Interviewer: The target is a Fido domain-containing protein from an Actinomycetes bacterium.

Its sequence: MSSDPRIRYIDIEDIASLIAHLGIGPIRDVGLIESSLHRPRAVVFGMETYPDLLEKAAALLHSLARNHALFDGNKRIAWASMVLFLRLNGLRVRANTLENLEFMLECARGDLELEQITDWLREHSDPVA

The starting nanobody, numbered sequentially along the chain: QVQLQESGGGLVQAGGSLRLSCAASGRTSYIKIMAWFRQTPGKEREFVAAIHWRSGKTLYADSVKGRLTISRGNAKNTVSLQMNVLKPDDTAVYYCAAYWRADTTGRYYWGQGTQVTVSS

Modelled complex:
């Protein structure tokens, strides 16, 4: 019988740790951070808005990459948060430096819709053994 | 911005069937969930059914399970509510609703409603 996955979510303490580790920030708008952290678990009409794990990761990434919550390092916090979220849930991201850079630039520019971000993650994520 | 238009309401006898439709227009690519609610005079709107747009997952109020079915319609950007074995208690104005979410703003959109009347 397959285990029932209980999703592990990023919290504000994780964001603070990532900011300190990466030497980015400071936080410009804490409300935007909280909004981004909540987005993957949003429930409306009794239904999860983003039911799939990779969709949740994409929603987190998309929000942080675009909402300008930090004075500096918005792309980096978005990437790091998404990677940490996937790792907490048994997945690792596999991409080289050029693939990562182009992908994050497209996300930050708003060139990718959520579905495209999800598809990219599907192609670049593997189970952690 | 999204506009929702319901159709298919009317008068039907108890035990009968009716199919409601809701067409969405405007910036529909950001619709995440569509739902049906109903309201009788003097009461709050009651949840009936919802469908997650991309996955097709559905949710129903206990009072309508097994009798009402929400599904995507045949036409683009439509949702339907198939209503079977109708009871007088199902008499209400039925509203289509959508949860719409772009980057930073989630919004709720509502249709104007369509009357369903179930006679004894």
């Amino acid at each position: 019988m397959s285990s029932d996955p209980r999703i592990r979510y990023i919290d504000i303490e994780d964001i603070a740790s990532l900011i300190a580790h990466l030497g980015i920030g400071p936080i410009r708008d804490v409300g935007l951070i909280e909004s981004s952290l909540h987005r993957p678990r949003a429930v409306v009409f009794g239904m999860e808005t983003y039911p799939d794990l990779l969709e949740k990761a994409a929603a987190l990434l998309h929000s942080l990459a675009r909402n300008h919550a930090l004075f500096d390092g918005n792309k980096r916090i978005a990437w790091a948060s998404m990677v940490l979220f996937l790792r907490l849930n048994g997945l690792r991201v596999r991409a080289n430096t050029l693939e990562n850079l182009e992908f994050m630039l497209e996300c930050a520019r708003g060139d990718l819709e959520l579905e495209q971000i999800t598809d990219w993650l599907r192609e670049h994520s593997d189970p952690v053994a | 911005q999204v506009q929702l238009q319901e159709s298919g309401g009317g008068l039907v006898q108890a035990g009968g069937s009716l199919r409601l439709s809701c067409a969405a227009s405007g910036r529909t690519s950001y619709i995440k969930i569509m739902a049906w609610f109903r309201q009788t005079p003097g009461k709050e709107r009651e949840f009936v059914a919802a469908i997650h747009w991309r996955s097709g997952k559905t949710l129903y109020a206990d009072s309508v399970k097994g009798r009402l079915t929400i599904s995507r319609g045949n036409a683009k950007n439509t949702v339907s509510l198939q209503m079977n074995v109708l009871k007088p208690d199902d008499t209400a104005v039925y509203y289509c609703a959508a949860y719409w979410r772009a980057d930073t703003t989630g919004r709720y959109y509502w249709g104007q409603g369509t009357q369903v009347t179930v006679s004894s």

Designer: All structures and binding effects here are computed predictions, not laboratory measurements.

Interviewer: The first candidate is Leu59→Glu, in the nanobody's CDR2. How does it do?

Designer: It scores below the parent sequence. Leucine lies against Gly46 and Met47 in a target loop, while glutamate reaches only Met47. A charged group is probably a poor cover for this nonpolar patch.

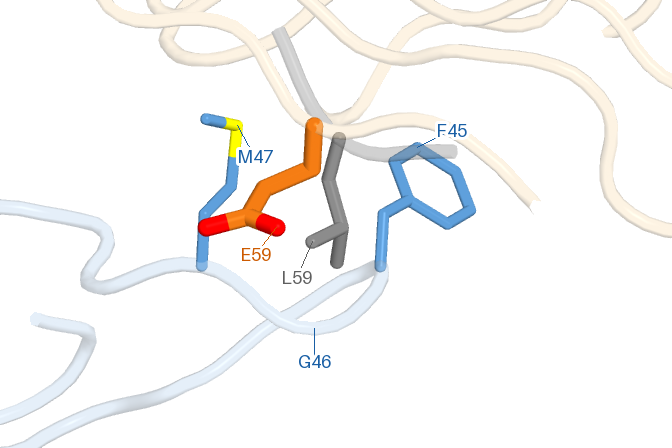
Leu59→Glu beside target Phe45, Gly46 and Met47, with the old side chain gray, the new one orange and the target's residues blue. Only one of the repeated predictions is pictured each time, with dashes for its possible hydrogen bonds; the description keeps to bonds found in a majority of the models.

Interviewer: What about Arg54→His, in the same loop?

Designer: It scores about level with the parent sequence. Arginine forms salt bridges with the target's Glu55 and Glu115, whereas histidine only grazes Glu115. Those bridges apparently add little, perhaps because water competes for the charges.

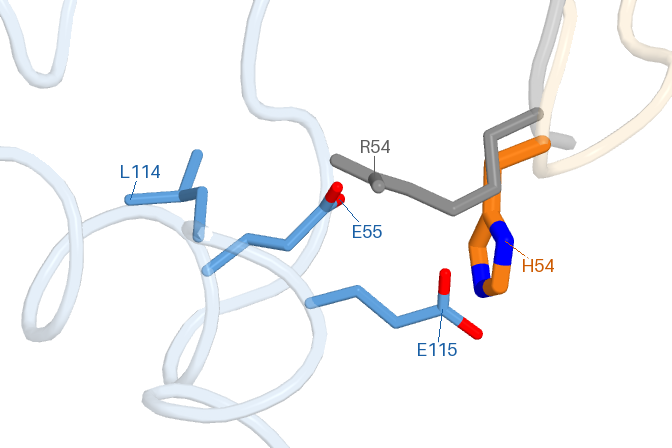
Arg54→His with target Glu55, Leu114 and Glu115.

Interviewer: And Tyr108→His, in CDR3?

Designer: There is no real change. Histidine rests on the target's Val44 and Phe45 just as tyrosine does, so the smaller ring seems adequate. The parent sequence stays as it is.

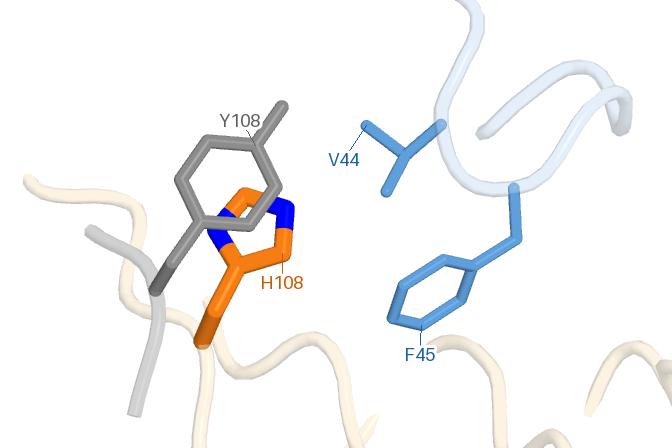
Tyr108→His next to target Val44 and Phe45.

Interviewer: What does Lys32→Asp do in CDR1?

Designer: It scores above the parent sequence and is carried forward. Lysine touches only the target's Thr49. Aspartate keeps that contact, reaches the neighboring Tyr50 and hydrogen-bonds to it. The bond may help, as may removing a positive charge from a binder facing a fairly acidic target.

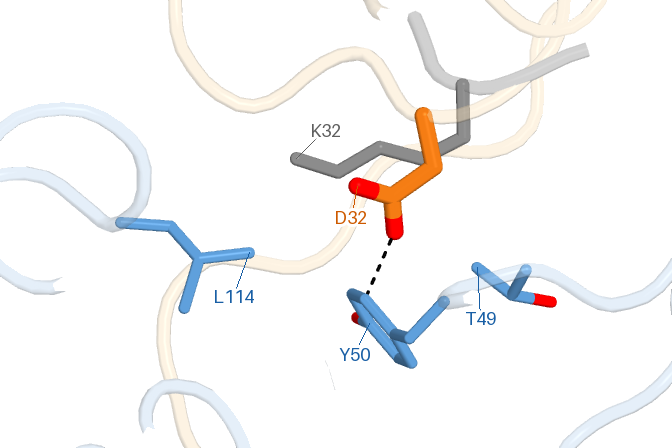
Lys32→Asp with target Thr49, Tyr50 and Leu114.

Interviewer: With Asp32 in place, how does Ala50→Met in CDR2 fare?

Designer: Far below the parent sequence, and the complex cannot be modelled reliably. The binder's alanine sits directly against the target's Met47. A longer side chain plausibly takes up the room Met47 needs, though that is an inference from the parent's structure.

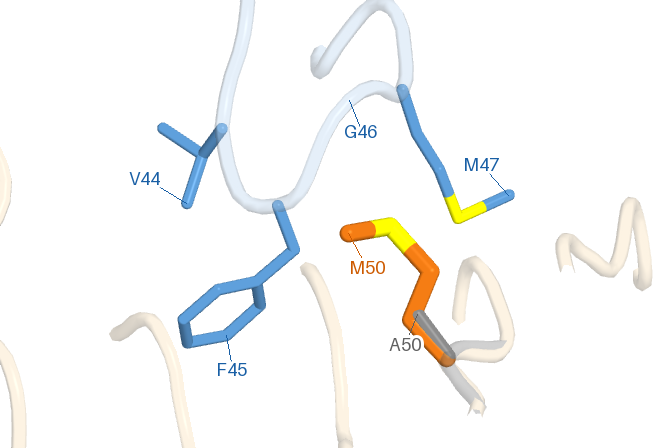
Ala50→Met, laid onto the earlier design's pose, with target Val44, Phe45, Gly46 and Met47.

Interviewer: Next is Arg101→His, in CDR3.

Designer: This candidate scores above the parent sequence and replaces it. Arginine presses against the target's Arg39, putting two positive charges together. Histidine, mostly neutral, stays in contact and hydrogen-bonds to the target's Arg39 and Tyr50. The binder's Thr104 also picks up target His62. Relief of the repulsion is a likely reason for the gain.

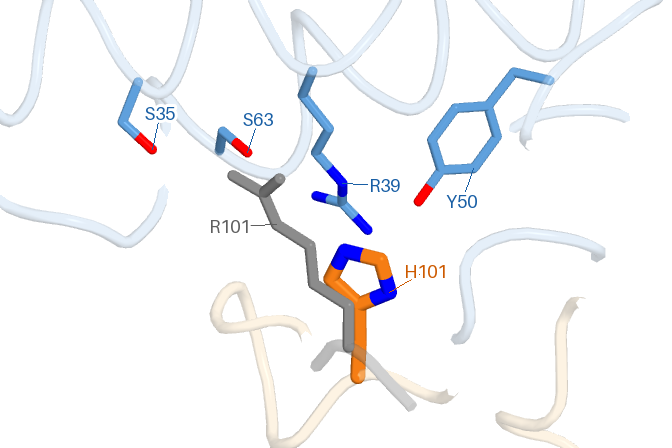
Arg101→His among target Ser35, Arg39, Tyr50 and Ser63.

Interviewer: How does Leu59→Glu behave now that the binder carries Asp32 and His101?

Designer: Again it scores below the parent sequence, and again the contact with target Gly46 disappears. Distant contacts shift too: the hydrogen bond to target Tyr50, held by the binder's His101 in the current parent, returns to Asp32. The repeated local loss is the likelier explanation.

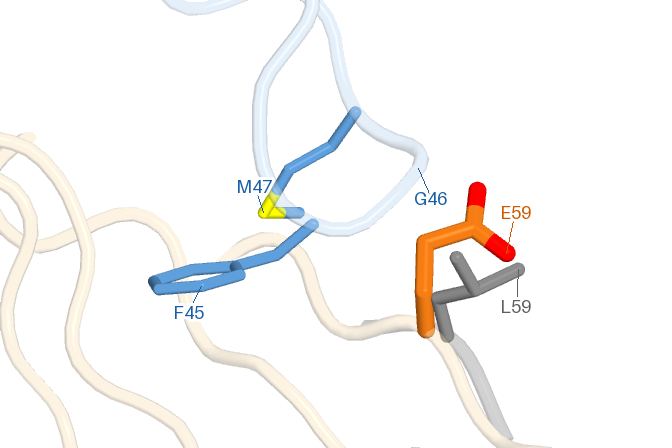
Leu59→Glu near target Phe45, Gly46 and Met47.

Interviewer: What happens with Arg54→Lys?

Designer: It roughly ties with the parent sequence, where arginine forms a salt bridge with target Glu55 and a hydrogen bond to the backbone of target Thr49. Lysine keeps only the bridge, which suggests that the backbone bond is dispensable. Arginine stays.

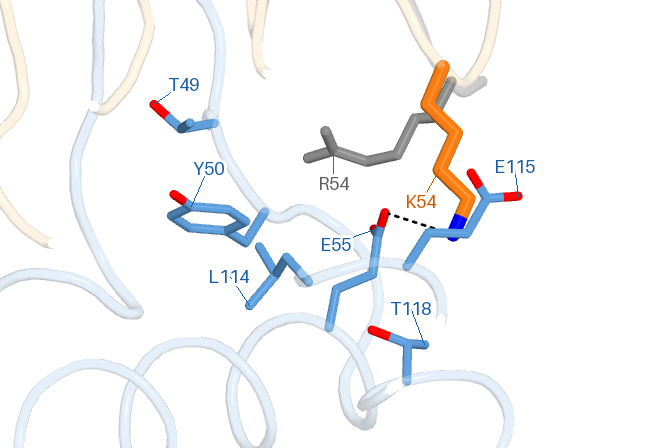
Arg54→Lys with target Thr49, Tyr50, Glu55, Leu114 and Glu115.

Interviewer: And reversing the charge, with Arg54→Glu?

Designer: That one scores below the parent sequence. Glutamate gives up arginine's bonds to Glu55 and Thr49 and puts a negative charge near the target's Glu115. Since histidine does without the salt bridges at no clear cost, repulsion is probably what hurts here.

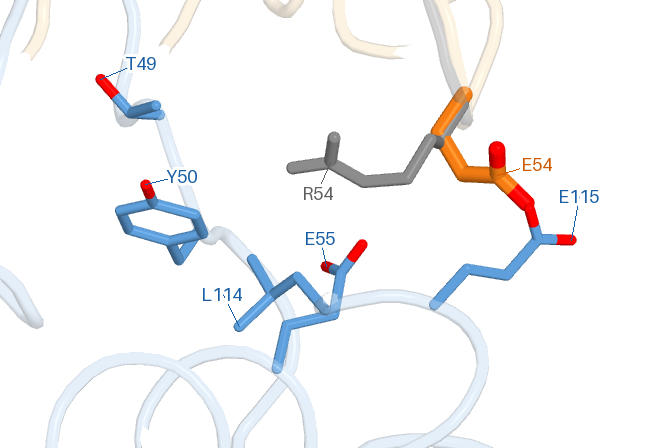
Arg54→Glu facing target Thr49, Tyr50, Glu55, Leu114 and Glu115.

Interviewer: What comes of Tyr99→Leu, in CDR3?

Designer: It scores far below the parent sequence. Leucine touches the same target residues as tyrosine, Val44 and Thr49, so its own contacts don't explain the drop. Farther along CDR3, His101 loses its hydrogen bond to target Arg39, and Asp103 and Thr104 shift their contacts. The tyrosine ring may help hold the loop in position.

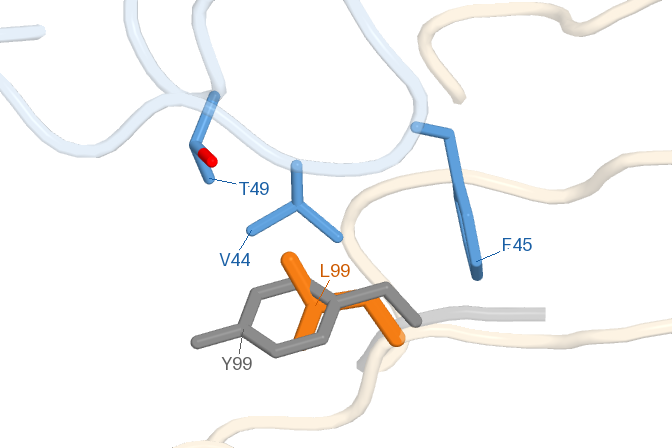
Tyr99→Leu beside target Val44, Phe45 and Thr49.

Interviewer: How about Tyr99→Ile?

Designer: It also lands far below the parent sequence. Isoleucine keeps target Val44 but trades Thr49 for Phe45. The binder's His52 loses its packing against Thr49, and His101 its hydrogen bonds to target Arg39 and Tyr50. Being hydrophobic is apparently not enough at this position.

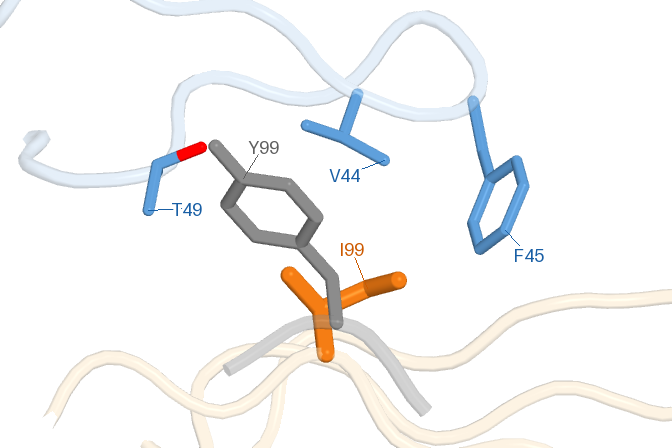
Tyr99→Ile with target Val44, Phe45 and Thr49.

Interviewer: Back in CDR1, what does Asp32→Leu give?

Designer: It scores about the same as the parent sequence, so aspartate remains. Aspartate touches target Thr49 in this parent, while leucine leans on Tyr50 instead. Leucine's side chain cannot hydrogen-bond, so the earlier gain may owe more to removing lysine than to any particular bond from aspartate.

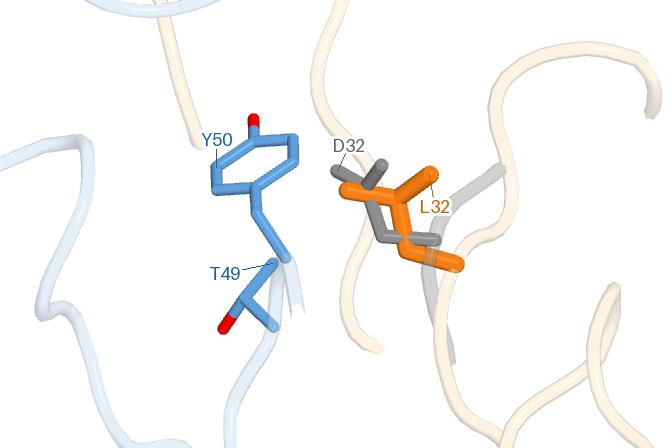
Asp32→Leu against target Thr49 and Tyr50.

Interviewer: Where does Leu59→Val come out?

Designer: Below the parent sequence. Valine is nonpolar but shorter, and like glutamate it touches target Met47 while missing Gly46. Some distant contacts rearrange as well, but the shared loss suggests that leucine's reach and shape matter, beyond its lack of charge.

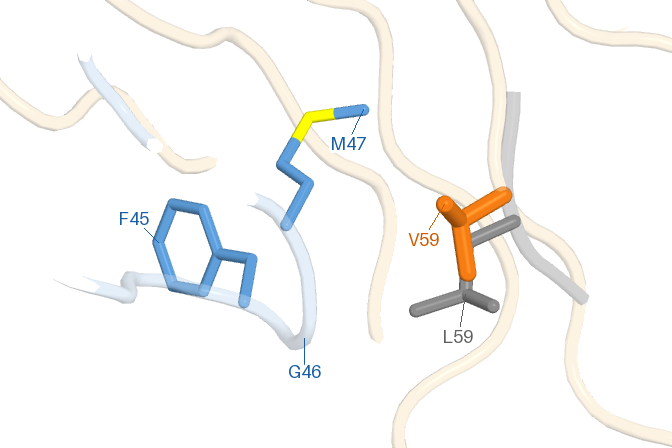
Leu59→Val by target Phe45, Gly46 and Met47.

Interviewer: And Thr104→Val, in CDR3?

Designer: It scores on a par with the parent sequence and isn't kept. Threonine rests against His62 and Ser63 on a target helix. Valine, similar in shape but without the hydroxyl, only brushes the target's Arg66 and Asn67. Threonine's contacts seem to contribute little.

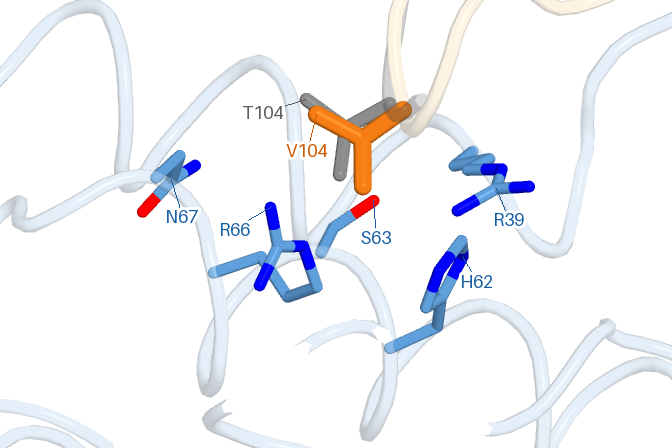
Thr104→Val with target Arg39, His62, Ser63, Arg66 and Asn67.

Interviewer: What is the effect of Tyr108→Ser?

Designer: The candidate stays about even with the parent sequence. Tyrosine covers the target's Val44 and Phe45, which little serine hardly reaches. Together with the histidine result, this suggests that the ring is optional, perhaps because other binder residues already surround that patch. Tyrosine stays.

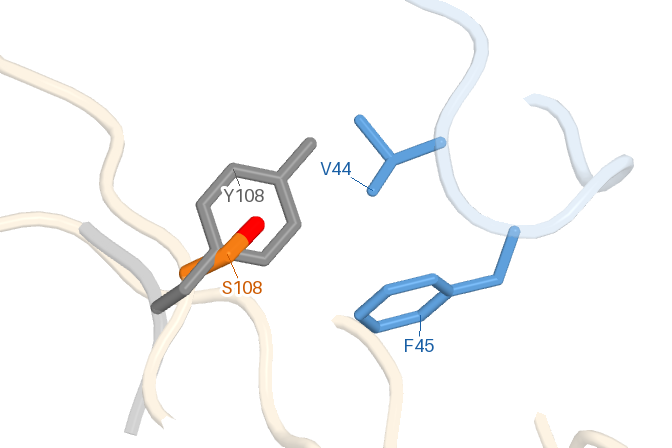
Tyr108→Ser near target Val44 and Phe45.

Interviewer: How does Ala50→Leu fare?

Designer: It falls far below the parent sequence, with no dependable binding arrangement predicted. Alanine's methyl group meets target Met47, and neither flexible methionine nor branched leucine is tolerated in its place. Both are hydrophobic, so size is the probable obstacle.

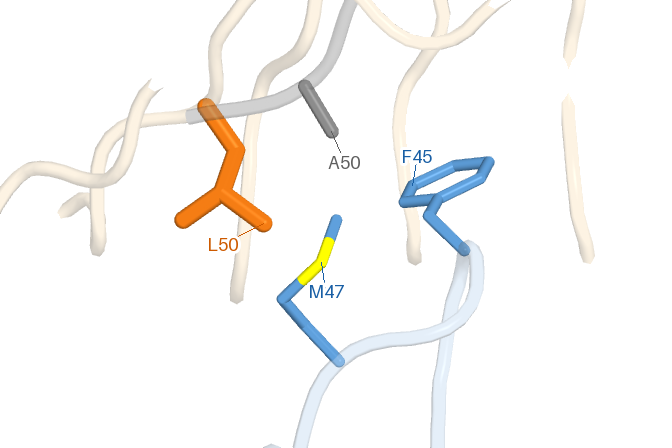
Ala50→Leu with target Phe45 and Met47.

Interviewer: What about Tyr99→Asp?

Designer: This scores far below the parent sequence. Aspartate retains target Val44, loses Thr49 and brings a charge to a nonpolar surface. The binder's His101 loses its hydrogen bonds to target Arg39 and Tyr50. Leucine and isoleucine also fall far short, so the missing tyrosine ring is likely the common cause.

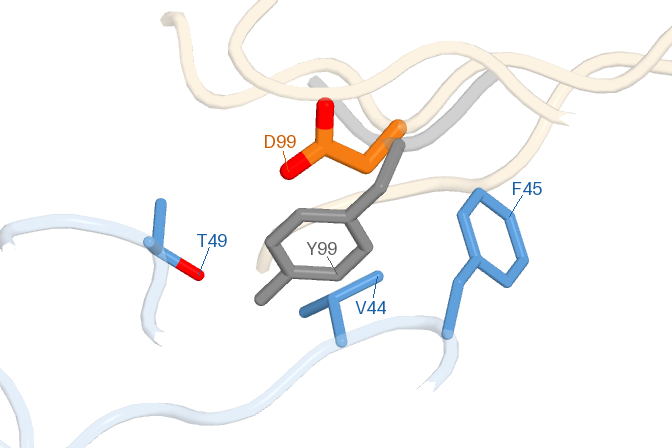
Tyr99→Asp alongside target Val44, Phe45 and Thr49.

Interviewer: And Asp103→Gly, also in CDR3?

Designer: It scores above the parent sequence and is kept. Aspartate forms a salt bridge with target Arg66. Glycine gives that up and hydrogen-bonds through its backbone to target Ser63, perhaps because its flexibility lets the loop settle against the helix. In CDR1, Asp32 regains its bond to target Tyr50 and Ile33 reaches Thr49. His101 loses its earlier hydrogen bonds to Arg39 and Tyr50, so losing those bonds cannot by itself explain the drops at position 99.

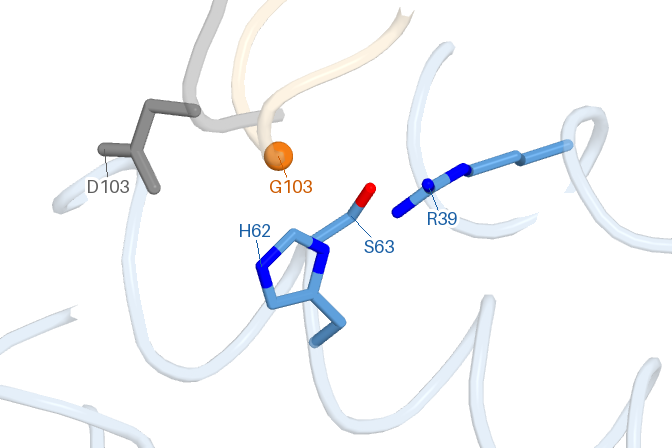
Asp103→Gly, with the old binder laid onto the new pose, near target Arg39, His62 and Ser63.

Interviewer: Which design is best overall?

Designer: The one carrying Lys32→Asp/Arg101→His/Asp103→Gly. It scores far above the starting nanobody, and its interface is predicted with confidence.

Its sequence: QVQLQESGGGLVQAGGSLRLSCAASGRTSYIDIMAWFRQTPGKEREFVAAIHWRSGKTLYADSVKGRLTISRGNAKNTVSLQMNVLKPDDTAVYYCAAYWHAGTTGRYYWGQGTQVTVSS

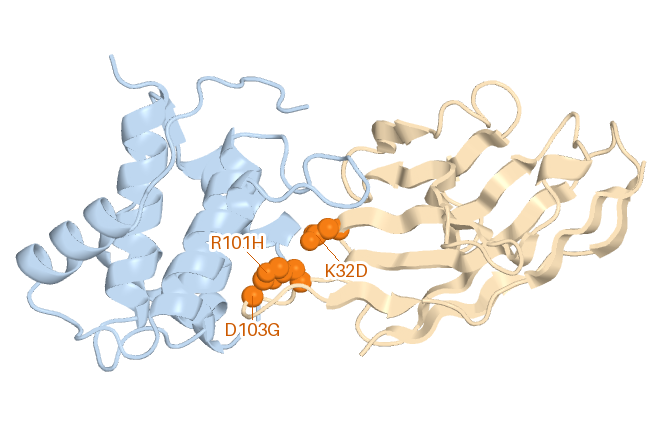
The whole final complex, with the target pale blue, the binder pale orange and the side chains that differ from the start as orange spheres.

Interviewer: What does this target want from a binder?

Designer: The predictions favor a close fit around the target loop from Val44 to Pro51. The binder's Ile33, Ala35, Phe37 and Ala97 meet target Phe45, and His52 lies along Met47, Thr49 and Pro51, hydrogen-bonding to the Thr49 backbone, though none of these is tested by mutation. The clearest preferences are a small alanine at binder position 50, leucine at 59 to span target Gly46 and Met47, and tyrosine at 99 against target Val44 and Thr49.

Toward the target's helices, the predictions favor histidine at 101 beside Arg39 and glycine at 103, with the CDR3 backbone hydrogen-bonding to Arg39, His62, Ser63 and Arg66. Position 32 takes aspartate or leucine, position 54 takes arginine, lysine or histidine, and positions 104 and 108 accept the replacements tried.

The things to avoid are bulk at 50, glutamate or valine at 59, loss of the tyrosine at 99 and probably lysine at 32. Like charges are also disfavored, whether arginine at 101 facing target Arg39 or glutamate at 54 facing target Glu115. Salt bridges, by contrast, can be given up here without a predicted cost.